Target, a nuclear transport factor 2 family protein from Sphingomonadaceae: MIREQEDMISPQDVLALRRTAELYARGADRRCAEDWLATMDQDIEITGPGFSFKGREAALGSLVTLGQMFKSTRHIVHNQLVEIDGDHASGETYATAEHRMAGEGGDVLLCWAIRYQDEWRREAGQWRFTRRDLILDWEELRPLKTENAI

Starting binder, a 71-residue minibinder: GRELTPEERYDRDVVAFNRVLRRHGVSSADAFGLWNQALTPIPGGTEAEAEARTEEVYEENRPDIERRKRQ

The site is a largely hydrophobic patch where the target's helical residues S62, T65, L66, Q68 and M69 meet strand residues F51, F53, L110 and W112. Around it lie the P49–G50 and G103–E104 loops and the charged K71 and E139. The binder's second helix covers the patch, while its first reaches toward K71 and E104.

All structures and binding changes here are computed by a predictive model, not measured. Each design is compared with its parent, the best design so far.

## Design 1: P41S

Binder P41 sits in a loop and makes no lasting target contact. Binding after P41S is predicted to be reduced. Serine makes none either, but binder F32 loses touch with target W112. Proline may help by stiffening the loop.

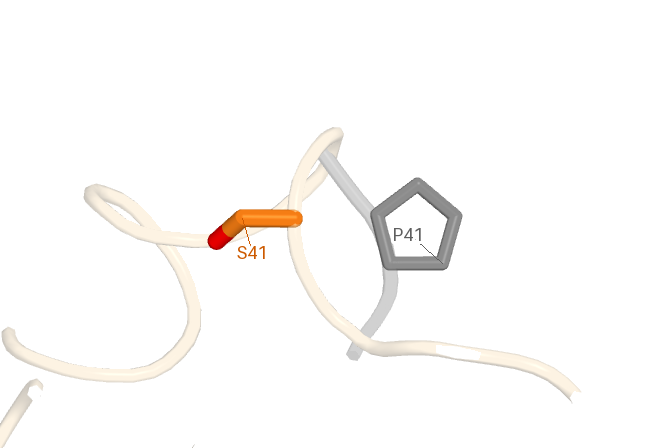
P41S, with the old binder overlaid on the new pose and no target residue near enough to draw (close-ups show old side chains gray, new ones orange and target residues blue). Dashes in these pictures mark polar contacts in a single prediction; some don't hold up in repeat predictions, and the text doesn't count them.

## Design 2: R19W

R19, in the binder's first helix, forms a salt bridge with target E104. R19W is expected to make the binder far less potent. Tryptophan rests against E104 but cannot pair with its charge, a likely cause. Binder S28 also loses its backbone hydrogen bond to target E139.

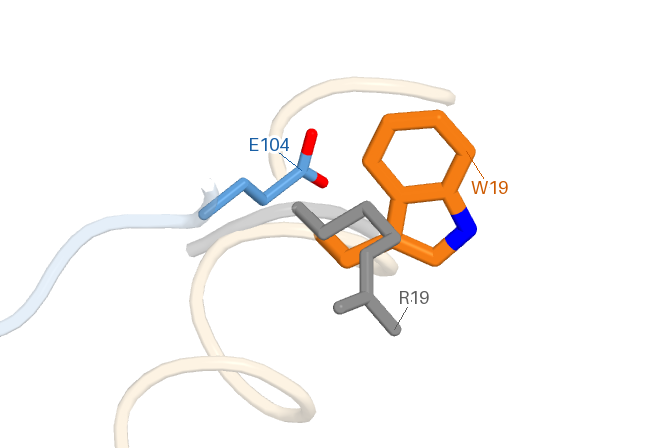
R19W beside target E104.

## Design 3: F32Q

F32, in the binder's second helix, nestles among target F51, S62, T65, L66, M69, F70 and W112. Compared with the parent, F32Q shows a large loss of predicted affinity. The model no longer places the binder reliably. A polar amide is probably a poor substitute for an aromatic ring in this greasy pocket.

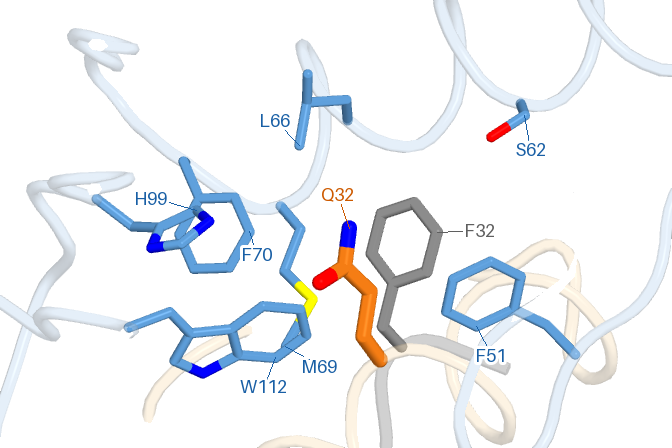
F32Q with target F51, S62, L66, M69, F70, H99 and W112.

## Design 4: A31M

A31, in the binder's second helix, only grazes target M69. Following A31M, the binder is predicted to bind less tightly. Methionine adds no real contact, and binder F17 parts from M69. The longer side chain may disturb its neighbours' fit.

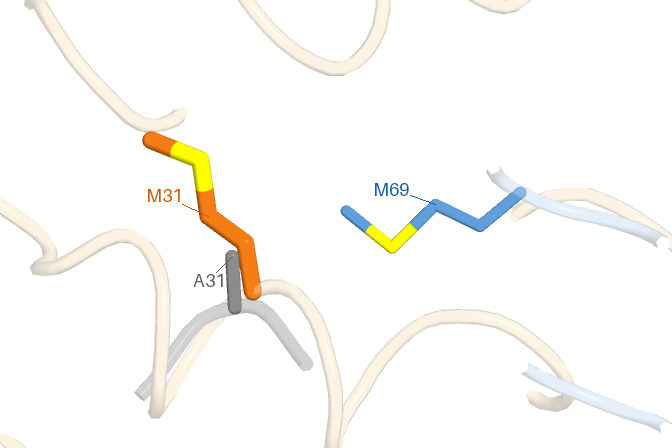
A31M near target M69.

## Design 5: S28A/F32Y/W35Y/P41S

Binder S28 hydrogen-bonds to target W112 and E139, and F32 fills the pocket. W35 lies along target T65, Q68 and M69, hydrogen-bonding to Q68, while P41 stands apart. Predicted binding after these changes is greatly reduced, and no dependable pose emerges. Removing serine's hydroxyl, burying tyrosine's and shrinking the tryptophan could each contribute, as could P41S, already unfavorable alone.

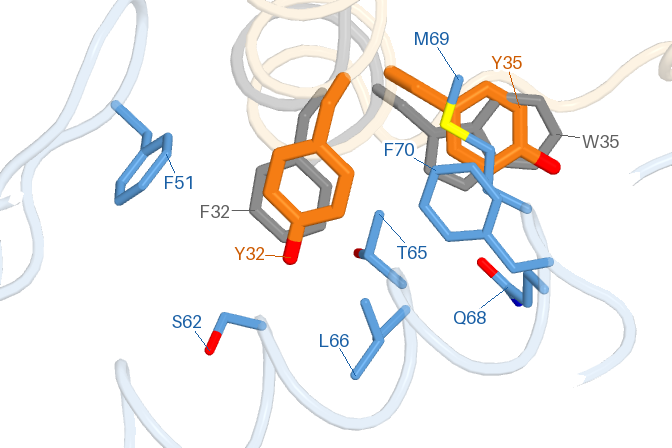
F32Y and W35Y with target F51, S62, T65, L66, Q68, M69 and F70.

## Design 6: A29Q

A29, in the binder's second helix, tucks against target P49 and W112. A29Q is predicted to leave the binder much less potent. Its placement becomes uncertain, suggesting that a space suited to a methyl group cannot take a long polar side chain.

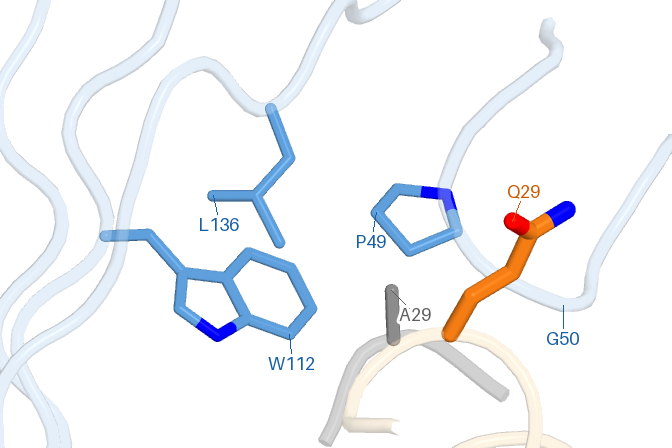
A29Q with target P49, G50, W112 and L136.

## Design 7: R23K

R23, in the binder's first helix, has no persistent target contact. Against the parent, R23K shows a gain in predicted affinity and becomes the new parent. Lysine also stays clear, so the effect is probably indirect. Binder V14 now meets target M69, and binder N36 hydrogen-bonds to the backbone of target G61, although F32 leaves target W112.

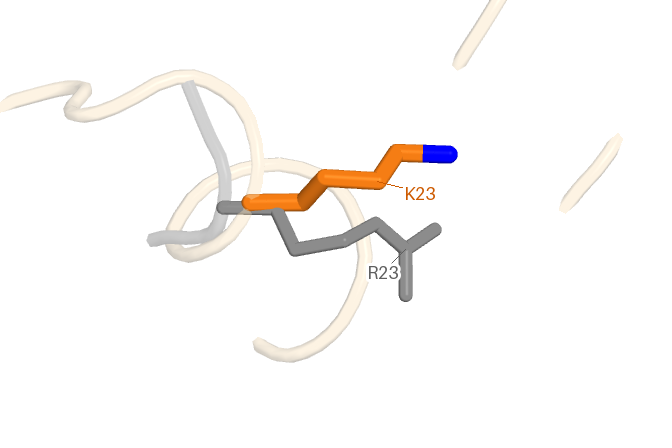
R23K, with no target residue near enough to draw.

## Design 8: Y10E/V15A/D30W/N36Q

In the binder's first helix, Y10 touches target Q68 and V15 touches target A102, G103 and E104. In the second, D30 skims target P49 and G50, while N36 contacts target F53 and hydrogen-bonds to G61 and T65. Following these changes, the binder is expected to bind less tightly.

Binder E10 hydrogen-bonds to target Q68, W30 settles on the P49–G50 loop, and Q36 hydrogen-bonds to target S62. However, A15 loses contact, and the binder's D11 and R19 lose their salt bridges to target K71 and E104. Loosening the first helix may outweigh the new contacts, though no single change is isolated.

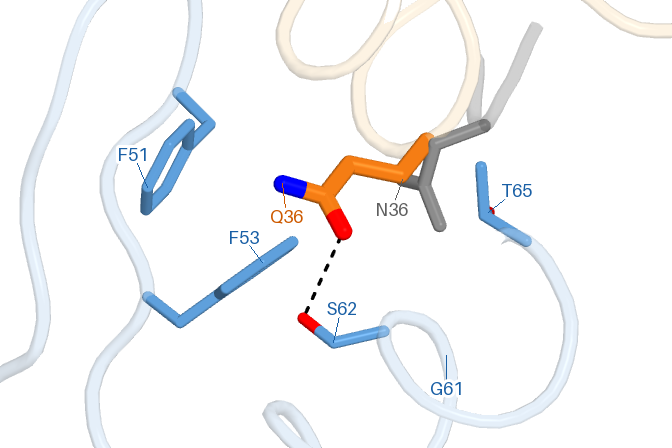
N36Q with target F51, F53, G61, S62 and T65.

## Design 9: D11E/V14T/N18D/F32Y

Binder D11 pairs with target K71, V14 touches target M69, N18 brushes target M101, and F32 occupies the pocket. Modelled binding after these changes falls sharply, with no reliable pose. Both designs containing F32Y behave this way, consistent with a pocket that disfavors a hydroxyl, but both carry other changes.

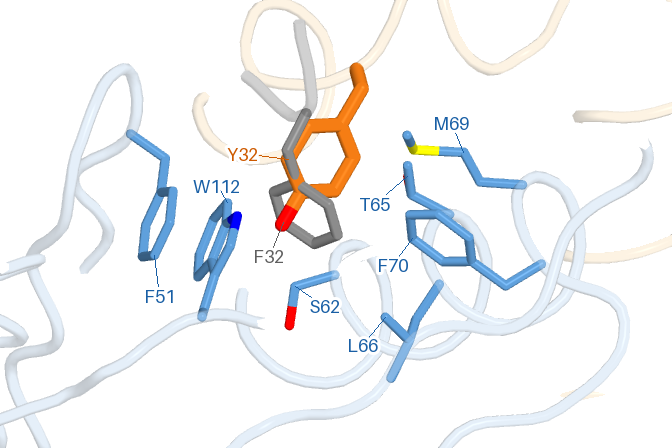
F32Y with target F51, S62, T65, L66, M69, F70 and W112.

## Design 10: P43K

P43 is another binder loop proline without steady target contact. P43K is predicted to make the binder less potent. Lysine finds no partner, and the V14 and N36 contacts gained with R23K disappear. Again, loop stiffness may matter.

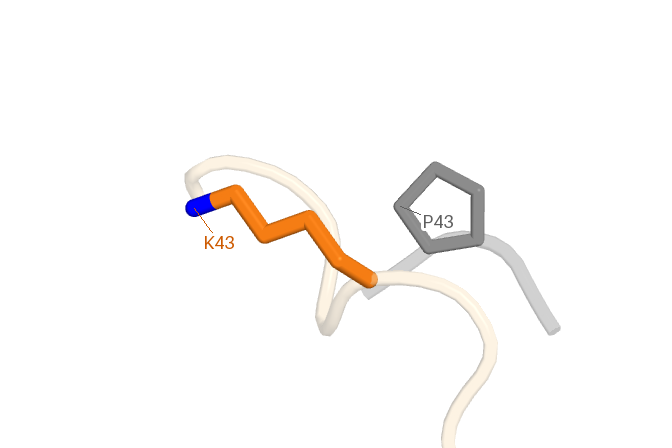
P43K, with the old binder overlaid on the new pose and no target residue near enough to draw.

## Design 11: D30E

D30, in the binder's second helix, lies at the fringe of target P49 and G50. Relative to the parent, D30E shows a large loss of computed affinity. Glutamate is just as peripheral, yet binder Y10 slips off target Q68, and V14 and F17 off target M69. The local contacts do not explain this.

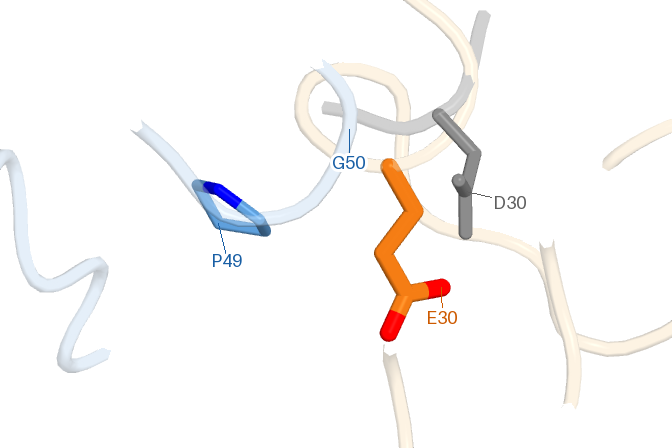
D30E near target P49 and G50.

## Design 12: D13K/F17Y/D30E/P63E

Binder D13 and P63, in the first and third helices, make no regular target contact. F17 leans on target M69, and D30 skims the P49–G50 loop. Following these changes, the binder is predicted to bind more tightly, and all four are carried forward.

The new side chains largely repeat the old contacts. Elsewhere, binder Y10 hydrogen-bonds to the backbone of target Q68 and F32 regains target W112, although D11 nears the like-charged target D107. No one change can be credited, and the cost of D30E evidently depends on its surroundings.

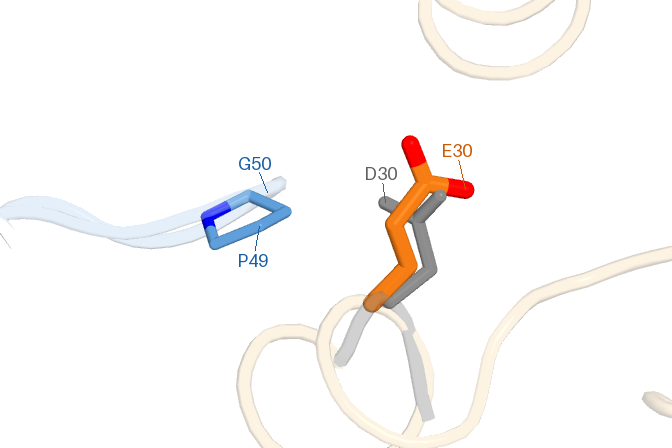
D30E near target P49 and G50.

## Design 13: R22L/E30Q/F32L/G33P

Binder R22 has no stable target contact, E30 and G33 graze the region around target G50, and F32 fills the pocket. Binding after these changes is predicted to be much weaker. Leucine touches target M69, F70 and W112 but misses F51, F53, S62, T65 and L66, and binder W35 lets go of target T65 and Q68. An underfilled pocket and a proline-distorted helix are both plausible causes.

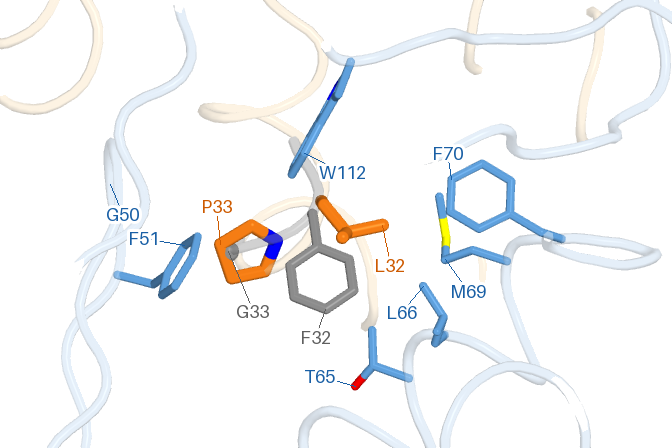
F32L and G33P with target G50, F51, T65, L66, M69, F70 and W112.

## Design 14: N36D

N36, in the binder's second helix, touches target F53 and hydrogen-bonds to target T65. N36D is expected to render the binder far less potent. Aspartate hardly reaches T65, and binder F32 loses target F53, T65 and L66. A negative charge is probably costly at the rim of the hydrophobic pocket.

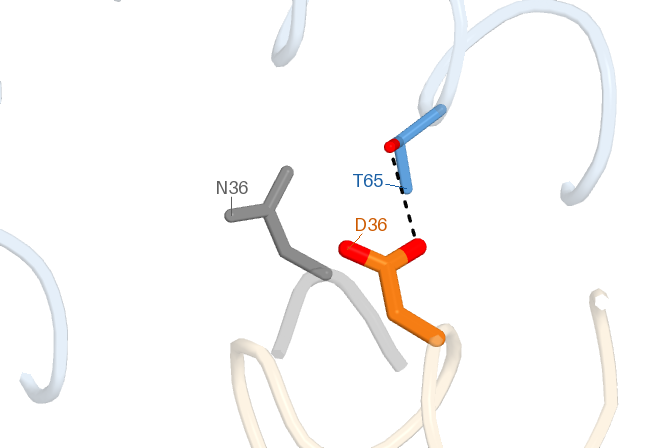
N36D near target T65, with the old binder overlaid on the new pose.

## Design 15: S27K

S27, in the loop before the binder's second helix, lightly touches target E139. Compared with the parent, S27K shows a loss of predicted affinity. Lysine forms no salt bridge, and binder S28 loses its backbone hydrogen bond to E139. Serine may help set up the start of the helix.

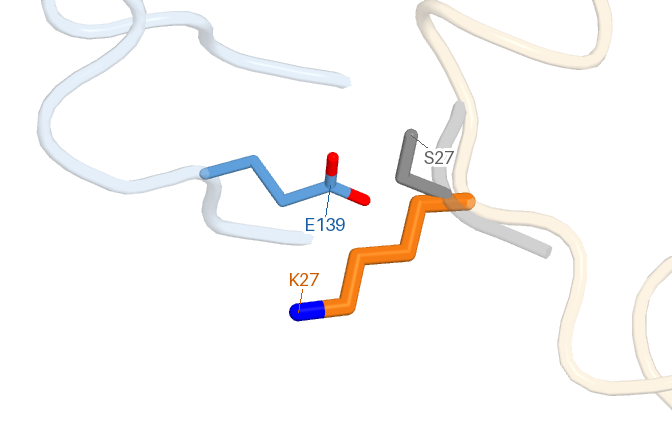
S27K near target E139.

## Design 16: V15A/E30A/N36D/P41A

Binder V15 rests on target A102, G103 and E104, E30 borders target P49 and G50, N36 contacts target F53 and T65, and P41 is free of the target. Following these changes, the binder is predicted to bind far less tightly. A15 again loses contact. D36 keeps the hydrogen bond to T65, so that bond alone seems insufficient. N36D, costly by itself, is a likely contributor.

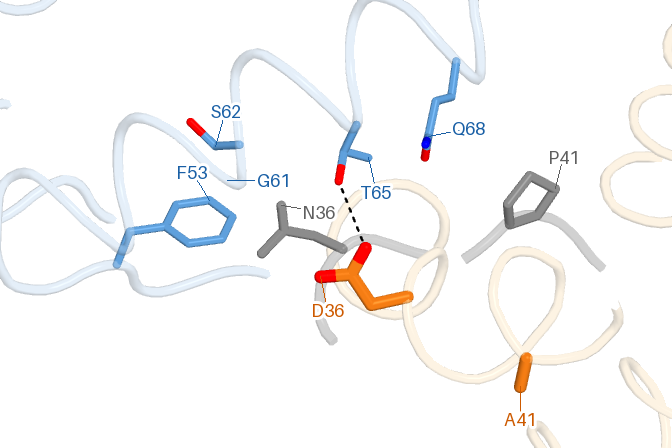
N36D and P41A with target F53, G61, S62, T65 and Q68.

## Design 17: G44N

G44 lies in a binder loop with no consistent target contact. Binding after G44N is predicted to improve, and the change is kept. Asparagine adds no contact, and binder N36 fits less closely against target F53 and T65. The contacts do not explain the gain, though the loop may become less flexible.

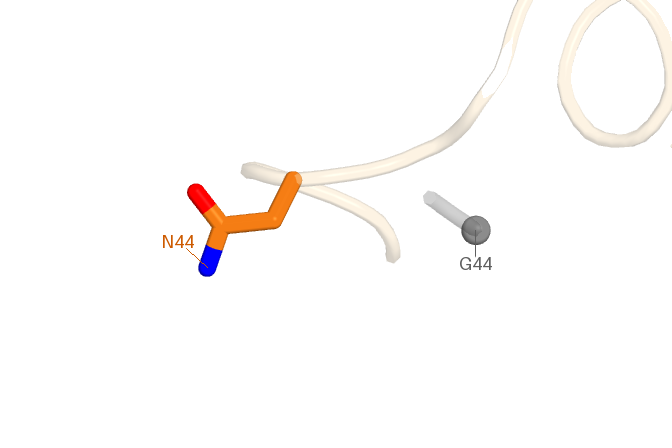
G44N, with the old binder overlaid on the new pose and no target residue near enough to draw.

## What the target wants

The best design combines D13K/F17Y/R23K/D30E/G44N/P63E. It has a confidently modelled interface and is predicted to bind far better than the starting binder.

Its sequence is: GRELTPEERYDRKVVAYNRVLRKHGVSSAEAFGLWNQALTPIPNGTEAEAEARTEEVYEENREDIERRKRQ

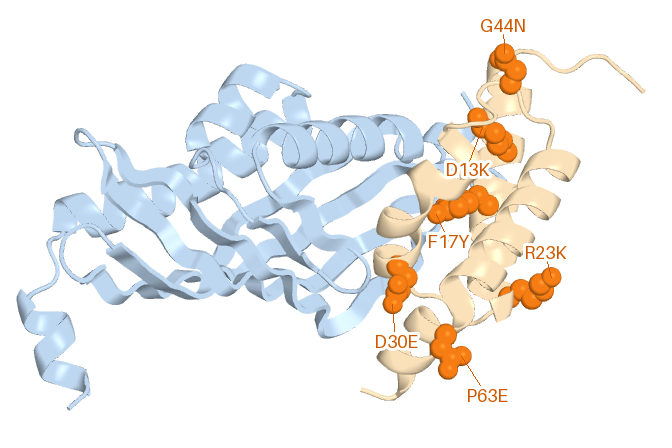
The final complex, with the target pale blue, the binder pale orange and side chains that differ from the start as orange spheres.

The predictions favor preserving the binder's second helix: phenylalanine at 32 in the hydrophobic pocket, a small alanine at 29 against target P49 and W112, and a neutral asparagine at 36 beside target T65. Binder S28 supplies hydrogen bonds to target W112 and E139, and W35 covers target T65, Q68 and M69, though neither is changed alone.

On the first helix, they favor a positive charge at 19 opposite target E104. The best design also retains binder D11 opposite target K71, V15 against target A102–E104 and Y10 at target Q68.

They disfavor a polar side chain at binder position 32, longer ones at 27, 29 and 31, a negative charge at 36, and replacing the loop prolines at 41 and 43. The predicted gains come from changes at the edge of the interface or away from it, with the central residues left intact.